Side-chain changes in a nanobody designed against BolA

The site on BolA, a DNA-binding transcriptional regulator from Pseudomonadota, mixes a helical surface bearing charged and nonpolar side chains with a neighboring β-strand. A binder must cover the nonpolar groups without leaving charges or backbone amides buried and unpaired. All structures and outcomes here, including every change in binding, come from computation rather than experiment.

Target sequence: MSLQQQIENKINGAFDVTFMQMENESHMHSGPAQESHFKLTLVSPAFEGMNKVKRHQAVYKALAEEMPLFHALALHTYSPSEWEEKPTVAASPLCQGGSKA

Starting nanobody sequence: QVQLVESGGGLVQAGGSLRLSCAASGATFGLIMMTWFRQAPGKEREFVAAVVWGDGSTTYLPSVKGRFTISRDNAKNTVYLQMSSLKPEDTAVYYCGGFEGIDPDGTEIRFYWGQGTQVTVSS

Predicted structure:
């Protein structure tokens, strides 16, 4: 089972997921290793009324076992209300050249 | 840059106890979570325990729950692993892990490992 699949399974087990997208951004870094840098977009009703710090702590707690298996994680968390106000996810990899000198 | 220094490992008989410590320094925004992992020879690194720095909540590997306790001292940026009722299968190098946010909200994190401390449980 891939690390991405393990993370997805843990998130689905911990949250009521309205939308989830994982992006592997490891190729955008000059460091070693596949599956070292990820971007997670997560939409859940559990985030309604919850500030960003609490949302992120909840995600990290759910992924405590998997966190050391990758180097970095970027979180984009939304409530369904927030998500409805953003009809298009701005998850563009416009910085693909950022890891090159 | 976060540095992690483990201590407290050693040789102990089955049924015995040890207390591991891990001191963290150099965090700019502070720690989000600290963990213990272990690795036995020829095996993959295995999660043991974690404590969330903000609310102090904990998570444990099921096989150690009830025998191991993770705790923290926020003033010293130190985490402890109290190990009791040790078994030969607990023999491993124990690694402390630290998660530092690079921003105040914890939107992006970096993970750091300590050097490891050997725990050997003789039968």
């Amino acid at each position: 089972m891939s690390l991405q699949q393990q993370i997805e399974n843990k998130i689905n087990g911990a949250f009521d997921v309205t939308f989830m997208q994982m992006e592997n951004e490891s190729h955008m870094h000059s460091g070693p290793a596949q599956e070292s840098h990820f971007k997670l977009t997560l939409v859940s009703p559990a985030f309604e009324g919850m500030n960003k710090v609490k949302r992120h702590q909840a995600v990290y707690k759910a992924l405590a076992e998997e966190m050391p298996l990758f180097h970095a994680l970027a979180l984009h968390t939304y409530s369904p209300s927030e998500w409805e106000e953003k009809p298009t996810v701005a998850a563009s990899p416009l910085c693909q050249g950022g890891s090159k000198a | 840059q976060v540095q992690l220094v483990e201590s407290g490992g050693g040789l102990v008989q089955a049924g015995g106890s040890l207390r591991l410590s891990c001191a963290a320094s150099g965090a700019t925004f502070g720690l989000i979570m600290m963990t213990w992992f272990r690795q036995a020879p020829g095996k993959e690194r295995e999660f043991v325990a974690a404590v969330v720095w903000g609310d102090g909540s904990t998570t444990y590997l099921p096989s150690v729950k009830g025998r191991f306790t993770i705790s923290r001292d926020n003033a010293k940026n130190t985490v402890y692993l109290q190990m009791s009722s040790l078994k030969p299968e607990d023999t491993a190098v124990y690694y402390c892990g630290g998660f530092e946010g690079i921003d105040p909200d914890g939107t992006e994190i970096r993970f750091y490992w300590g050097q490891g401390t050997q725990v050997t449980v003789s039968s």

Numbering runs sequentially along each chain and follows no antibody scheme. Each variant is made from, and compared with, the best design so far, called the template. Changed residues belong to the binder, and the residues they contact belong to the target.

The first variant combines Val52Ile in CDR2 with Thr107Asn and Ile109Tyr in CDR3. Val52 lies against target Gln57 and Lys61, Thr107 pairs with the backbone of Leu75, and Ile109 touches Tyr60 and Met67. The set is computed to be favorable and becomes the template. Ile52 keeps the same partners, and Asn107 hydrogen-bonds to His56. Tyr109 spreads across Met67, Phe70, His71 and Ala72 and hydrogen-bonds to the target backbone, so broader coverage may explain the gain.

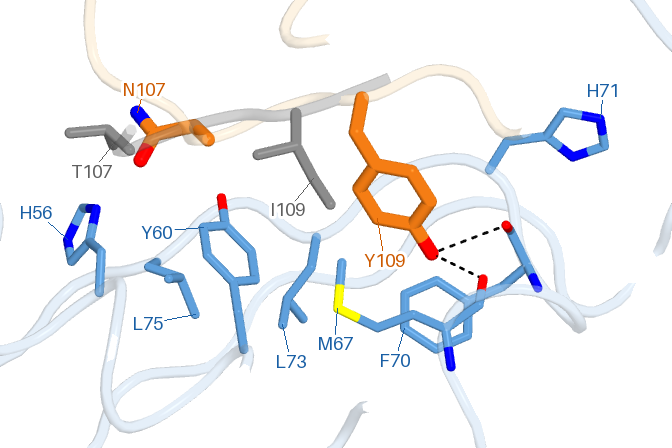
Ile109Tyr and Thr107Asn near target His56, Tyr60, Met67 and Phe70, with old side chains gray, new ones orange and target residues blue. Only one of the repeated predictions is pictured each time, with dashes for its possible hydrogen bonds; the text counts only contacts that most of the models share.

Ala50Gln, Ile52Glu, Gly106Tyr and Asn107Phe come next. Ala50 grazes target Ala64, Ile52 covers Gln57 and Lys61, and the Gly106 backbone and Asn107 hydrogen-bond to Tyr60 and His56, respectively. This variant is computed to be strongly unfavorable. No reliable pose emerges, perhaps because two rings crowd a loop that approaches the target closely.

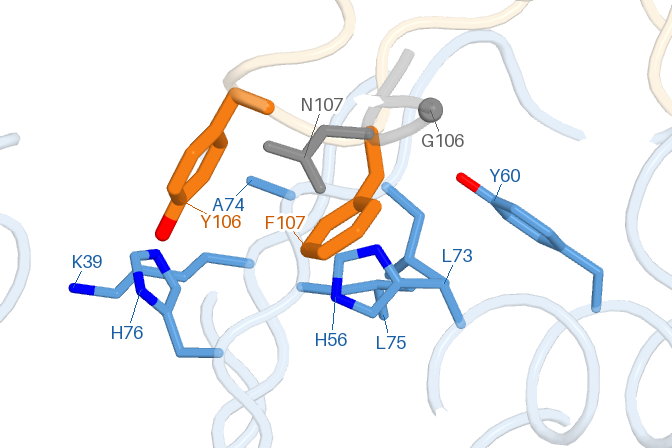
Asn107Phe and Gly106Tyr laid onto the template's pose, near target His56, Tyr60 and Leu75.

Another variant carries Asp55Lys, Ser57Glu and Glu108Trp. Asp55 forms a salt bridge with target Lys54, while Ser57 only brushes Lys61, and Glu108 only brushes Tyr60 and Leu73. The effect is computed to be highly unfavorable. Trp108 does settle on Ala72, Leu73 and Ala74, but Glu57 gains nothing and Lys55 has no stable partner. Repulsion between binder Lys55 and target Lys54 may contribute.

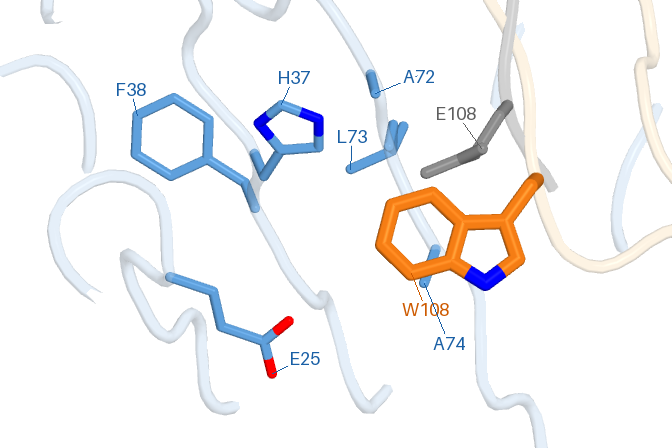
Glu108Trp beside target Ala72, Leu73 and Ala74.

Asp55Leu, Tyr109Ser and Phe111Tyr alter the same salt-bridging aspartate, the broadly packed tyrosine and a ring resting on target Pro68. Together they are computed to be unfavorable. Tyr111 adds contact with Met67, but Leu55 finds no partner and Ser109 scarcely reaches His71 and Ala72. The lost bridge and lost aromatic surface probably outweigh the addition.

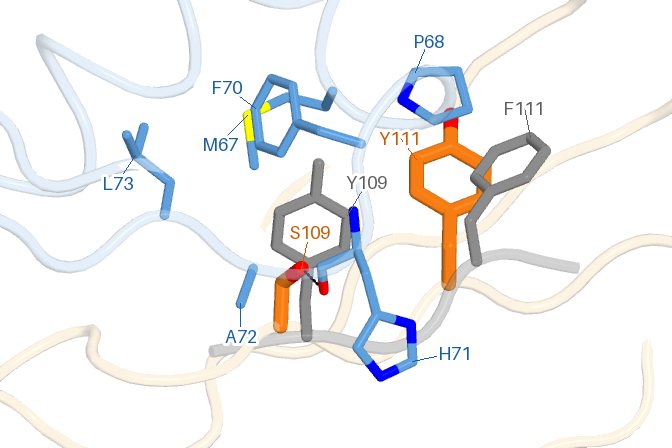
Tyr109Ser and Phe111Tyr near target Met67, Pro68, His71 and Ala72.

Ala50Asn, Phe99Pro, Tyr109Phe and Phe111Tyr are tried together. Ala50 borders target Ala64, and the three rings cover the stretch from Met67 to Ala72. The computed result is unfavorable. The pose shifts, placing Pro99 on Tyr60, Phe109 on His56 and Tyr111 on Met67, while Asn50 gains nothing. Binder framework residues Phe37 and Phe47 leave target Glu65, suggesting a poorer overall seating.

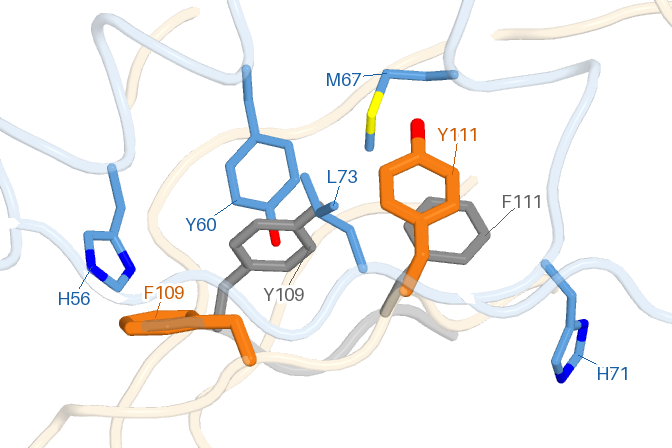
Tyr109Phe and Phe111Tyr near target His56, Tyr60 and Met67, with the old binder laid onto the new pose.

Ala50Phe and Tyr109Lys replace the small residue beside target Ala64 and the ring spanning Met67 to Ala72. The pair is computed to be unfavorable. Phe50 reaches Lys61 and Ala64, but Lys109 makes only glancing contact with Ala72. The pose shifts and binder Met33 leaves Ala64, so the added bulk may displace existing packing.

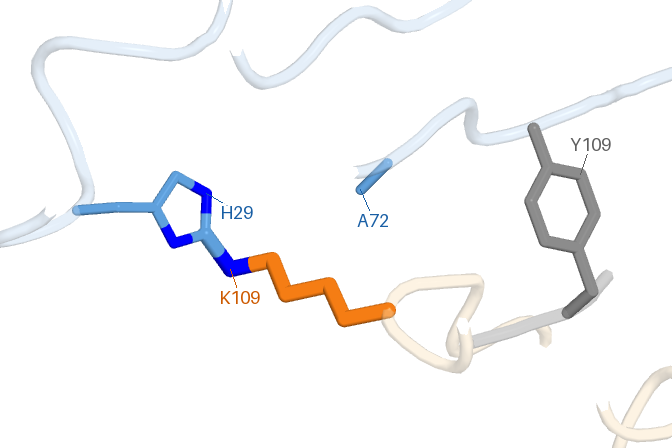
Tyr109Lys near target His29 and Ala72, with the old binder laid onto the new pose.

Ile32Val trims a CDR1 residue on target Tyr60, and Asp55Asn neutralizes the partner of Lys54. This combination is computed to be favorable and is carried forward. Val32 stays on Tyr60, while Asn55 trades the salt bridge for a hydrogen bond to Gln57, so the bridge is dispensable. Binder Ser57 bonds to Lys61, and binder Phe99 reaches Tyr60 and Leu73. In this template Tyr109 lies against target His56, Tyr60 and Leu75, and CDR3 pairs with the strand backbone. This reseating may underlie the gain.

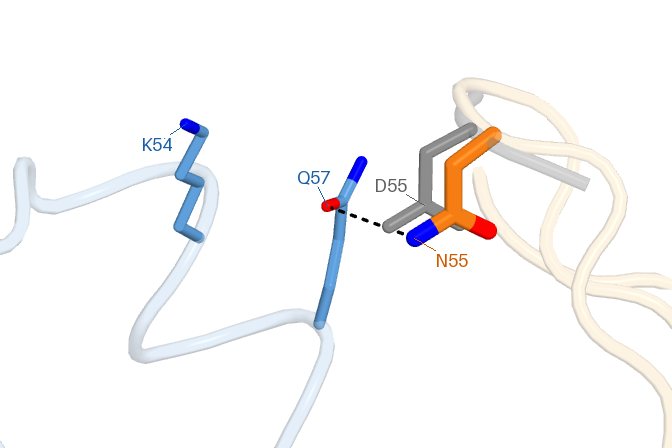
Asp55Asn with target Lys54 and Gln57.

Asn107Leu, Tyr109Arg and Arg110Tyr all fall in that part of CDR3. Asn107 hydrogen-bonds to target Lys52 and the Leu75 backbone, Tyr109 bonds to His56 and the Leu73 backbone, and Arg110 skims His71. The variant is computed to be unfavorable. In a shifted pose, Leu107 and Arg109 hardly meet the target and Tyr110 has no lasting contact. Loss of the strand pairing is a likely cause.

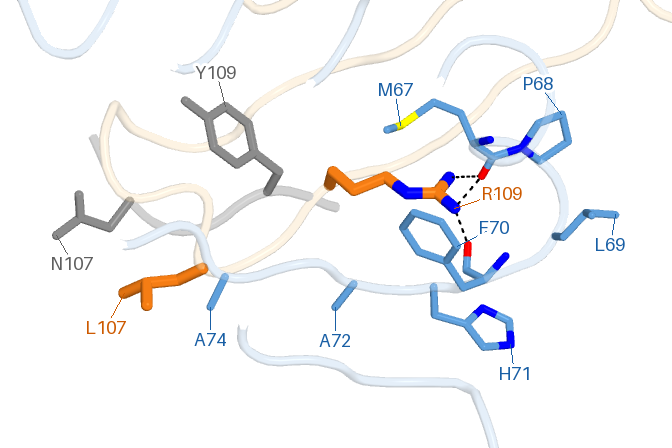
Tyr109Arg and Asn107Leu near target His71, Ala72 and Ala74.

Ser57Asp and Asn107Thr change the hydrogen-bond partners of target Lys61 and Lys52, respectively. The pair is computed to be about neutral, and the template stays. Asp57 forms a salt bridge with Lys61, as does binder Asp105 with Lys52, but Thr107 rests on Ala74 without the Leu75 pairing. The gains and losses appear to cancel.

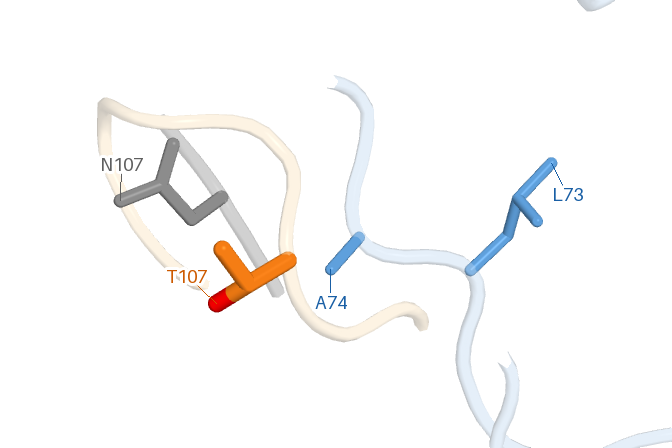
Asn107Thr near target Leu73 and Ala74, with the old binder laid onto the new pose.

Val32Glu, Tyr109Asn and Arg110Phe replace two residues packed against target Tyr60 and one at the edge of His71. The outcome is computed to be markedly unfavorable, with no dependable pose. Putting a charge and a small amide against the Tyr60 ring plausibly strips away its nonpolar cover.

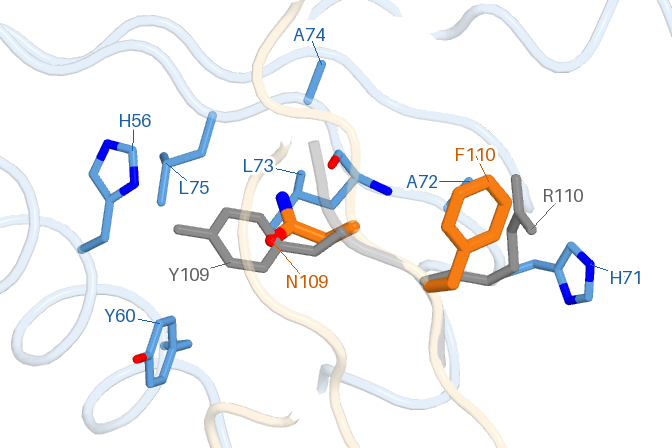
Tyr109Asn and Arg110Phe laid onto the template's pose, near target His56, Tyr60 and His71.

In the next variant, Ile52Thr shortens a residue on target Gln57, Tyr60 and Lys61, while Asn107Leu and Tyr109Val change the residues paired with Leu75 and Leu73. These changes are computed to be very unfavorable. The complex cannot be placed with confidence, possibly because helix packing and polar contacts are weakened at once.

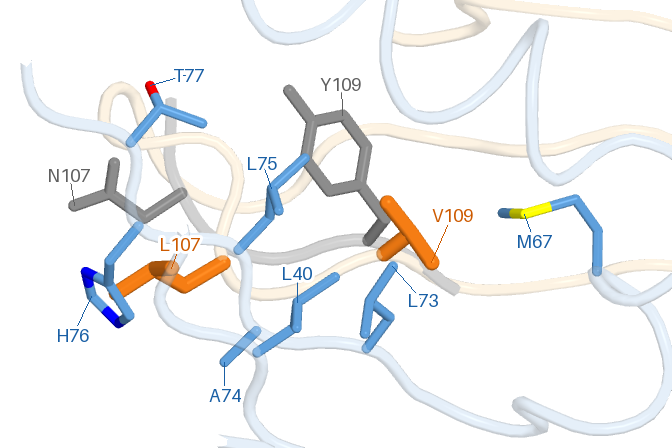
Tyr109Val and Asn107Leu laid onto the template's pose, near target Leu73, Ala74 and Leu75.

Phe99Leu, Glu100Arg, Glu108Val and Tyr109Phe are then combined. Phe99 touches target Tyr60, Met67 and Leu73, Glu100 has no steady partner, Glu108 lies on Ala74, and Tyr109 sits against His56, Tyr60 and Leu75. Computed to be favorable, this set becomes the template. Leu99 retains Tyr60 and Met67, and Arg100 remains free. Phe109 keeps the packing and Leu73 pairing without the hydrogen bond to His56. Val108 stays on Ala74, and valine's preference for strands may help, though no change is isolated.

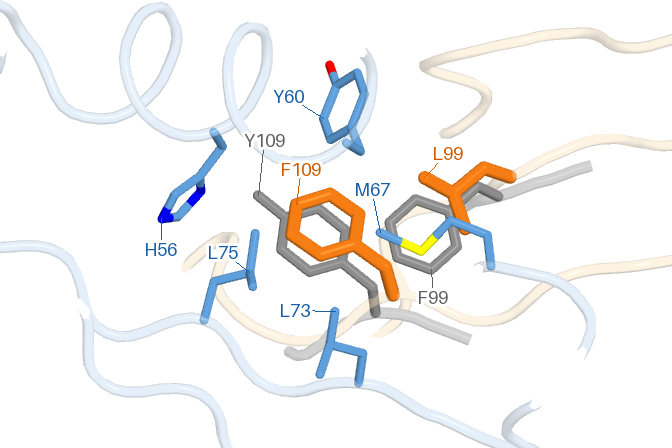
Tyr109Phe and Phe99Leu among target His56, Tyr60, Met67, Leu73 and Leu75.

Val32Leu, Asp105Trp, Phe109Thr and Arg110Phe follow. Val32 and Phe109 both touch target Tyr60, the Asp105 backbone bonds to Lys52, and Arg110 grazes His71. The variant is computed to be unfavorable. Leu32 stays on Tyr60, the Trp105 backbone bonds to His56, and Phe110 covers His71 and Ala72. Thr109 keeps the Leu73 pairing but loses the ring's packing, suggesting that backbone bonds alone do not suffice there.

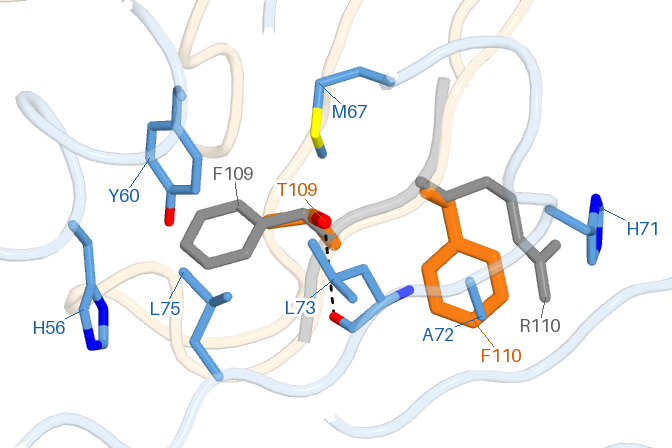
Phe109Thr and Arg110Phe near target His56, Tyr60, His71 and Leu73.

Of the positions altered by Phe29Ser, Asn55Asp, Asn107Ser and Arg110Glu, only Asn107 is firmly engaged, bonding to target Lys52 and the Leu75 backbone. The net effect is computed to be unfavorable. Ser29 stays clear of the target, and Asp55 and Glu110 remain marginal. Ser107 preserves the backbone pairing, but both it and binder Asp105 lose their bonds to Lys52, which may account for the decline.

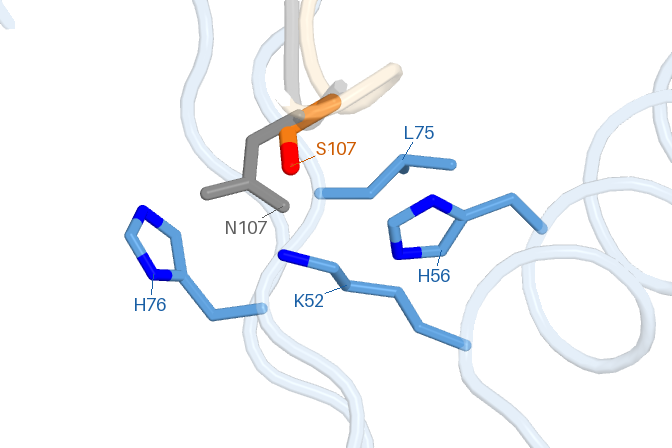
Asn107Ser with target Lys52, His56, Leu75 and His76.

Ala50Lys enlarges the residue beside target Ala64, and Phe109Tyr restores a hydroxyl to the ring on His56, Tyr60 and Leu75. This pair is computed to be unfavorable. Tyr109 regains the His56 bond, and Lys50 packs against Lys61 and Ala64 and bonds to the Lys61 backbone. These added contacts do not explain the result, although placing one lysine against another could be costly.

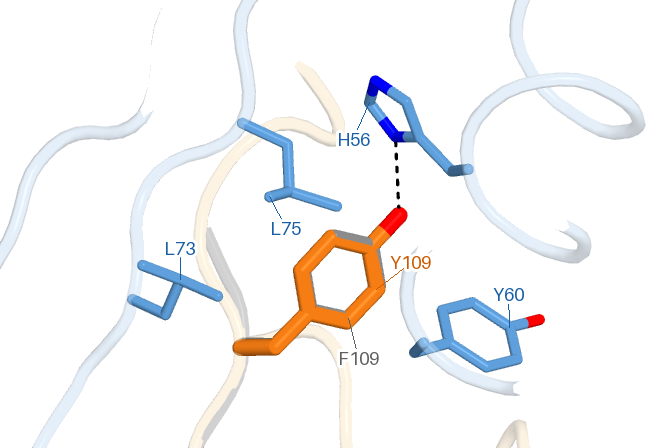
Phe109Tyr with target His56, Tyr60, Leu73 and Leu75.

Gly30Ser in CDR1 and Gly101Ala in CDR3 replace glycines that have no steady contact with the target. The changes are computed to be favorable and are kept. Neither new residue engages the target, so contacts offer no explanation; reduced loop flexibility is one possibility.

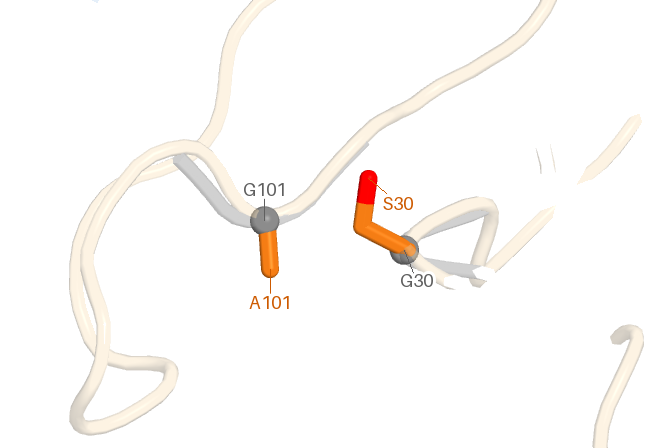
Gly30Ser and Gly101Ala, with no target residue close enough to be drawn.

This last variant is the best overall, with a confidently modelled interface and predicted binding far better than that of the starting design. It carries Gly30Ser, Ile32Val, Val52Ile, Asp55Asn, Phe99Leu, Glu100Arg, Gly101Ala, Thr107Asn, Glu108Val and Ile109Phe.

Final sequence: QVQLVESGGGLVQAGGSLRLSCAASGATFSLVMMTWFRQAPGKEREFVAAVIWGNGSTTYLPSVKGRFTISRDNAKNTVYLQMSSLKPEDTAVYYCGGLRAIDPDGNVFRFYWGQGTQVTVSS

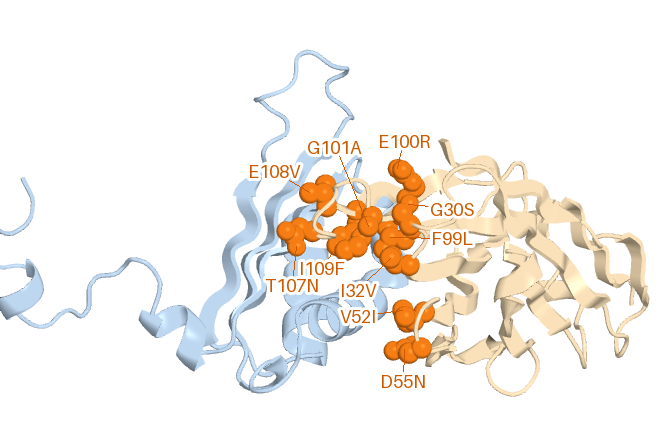
The final complex, with the target pale blue, the binder pale orange and side chains that differ from the start as orange spheres.

The predictions favor a binder that surrounds target Tyr60 with nonpolar side chains, here Val32, Met33, Ile52, Leu99 and Phe109, while CDR3 pairs with the backbone of target Leu73 and Leu75. Binder position 109 joins these roles and is best served by an aromatic ring, with no hydroxyl required. Binder Phe37, Phe47, Phe111 and Trp113 cover the target surface from Ala64 to Pro68, and Val108 suits target Ala74. At the rim, neutral polar side chains do well, with binder Asn55, Ser57 and Asn107 bonding to target Gln57, Lys61 and Lys52, respectively, and added salt bridges bring no clear predicted gain. The predictions argue against small or charged residues at binder position 109, large nonpolar ones at 107, polar ones at 32 or 52, and enlarging Ala50, although each of these was tested only alongside other changes.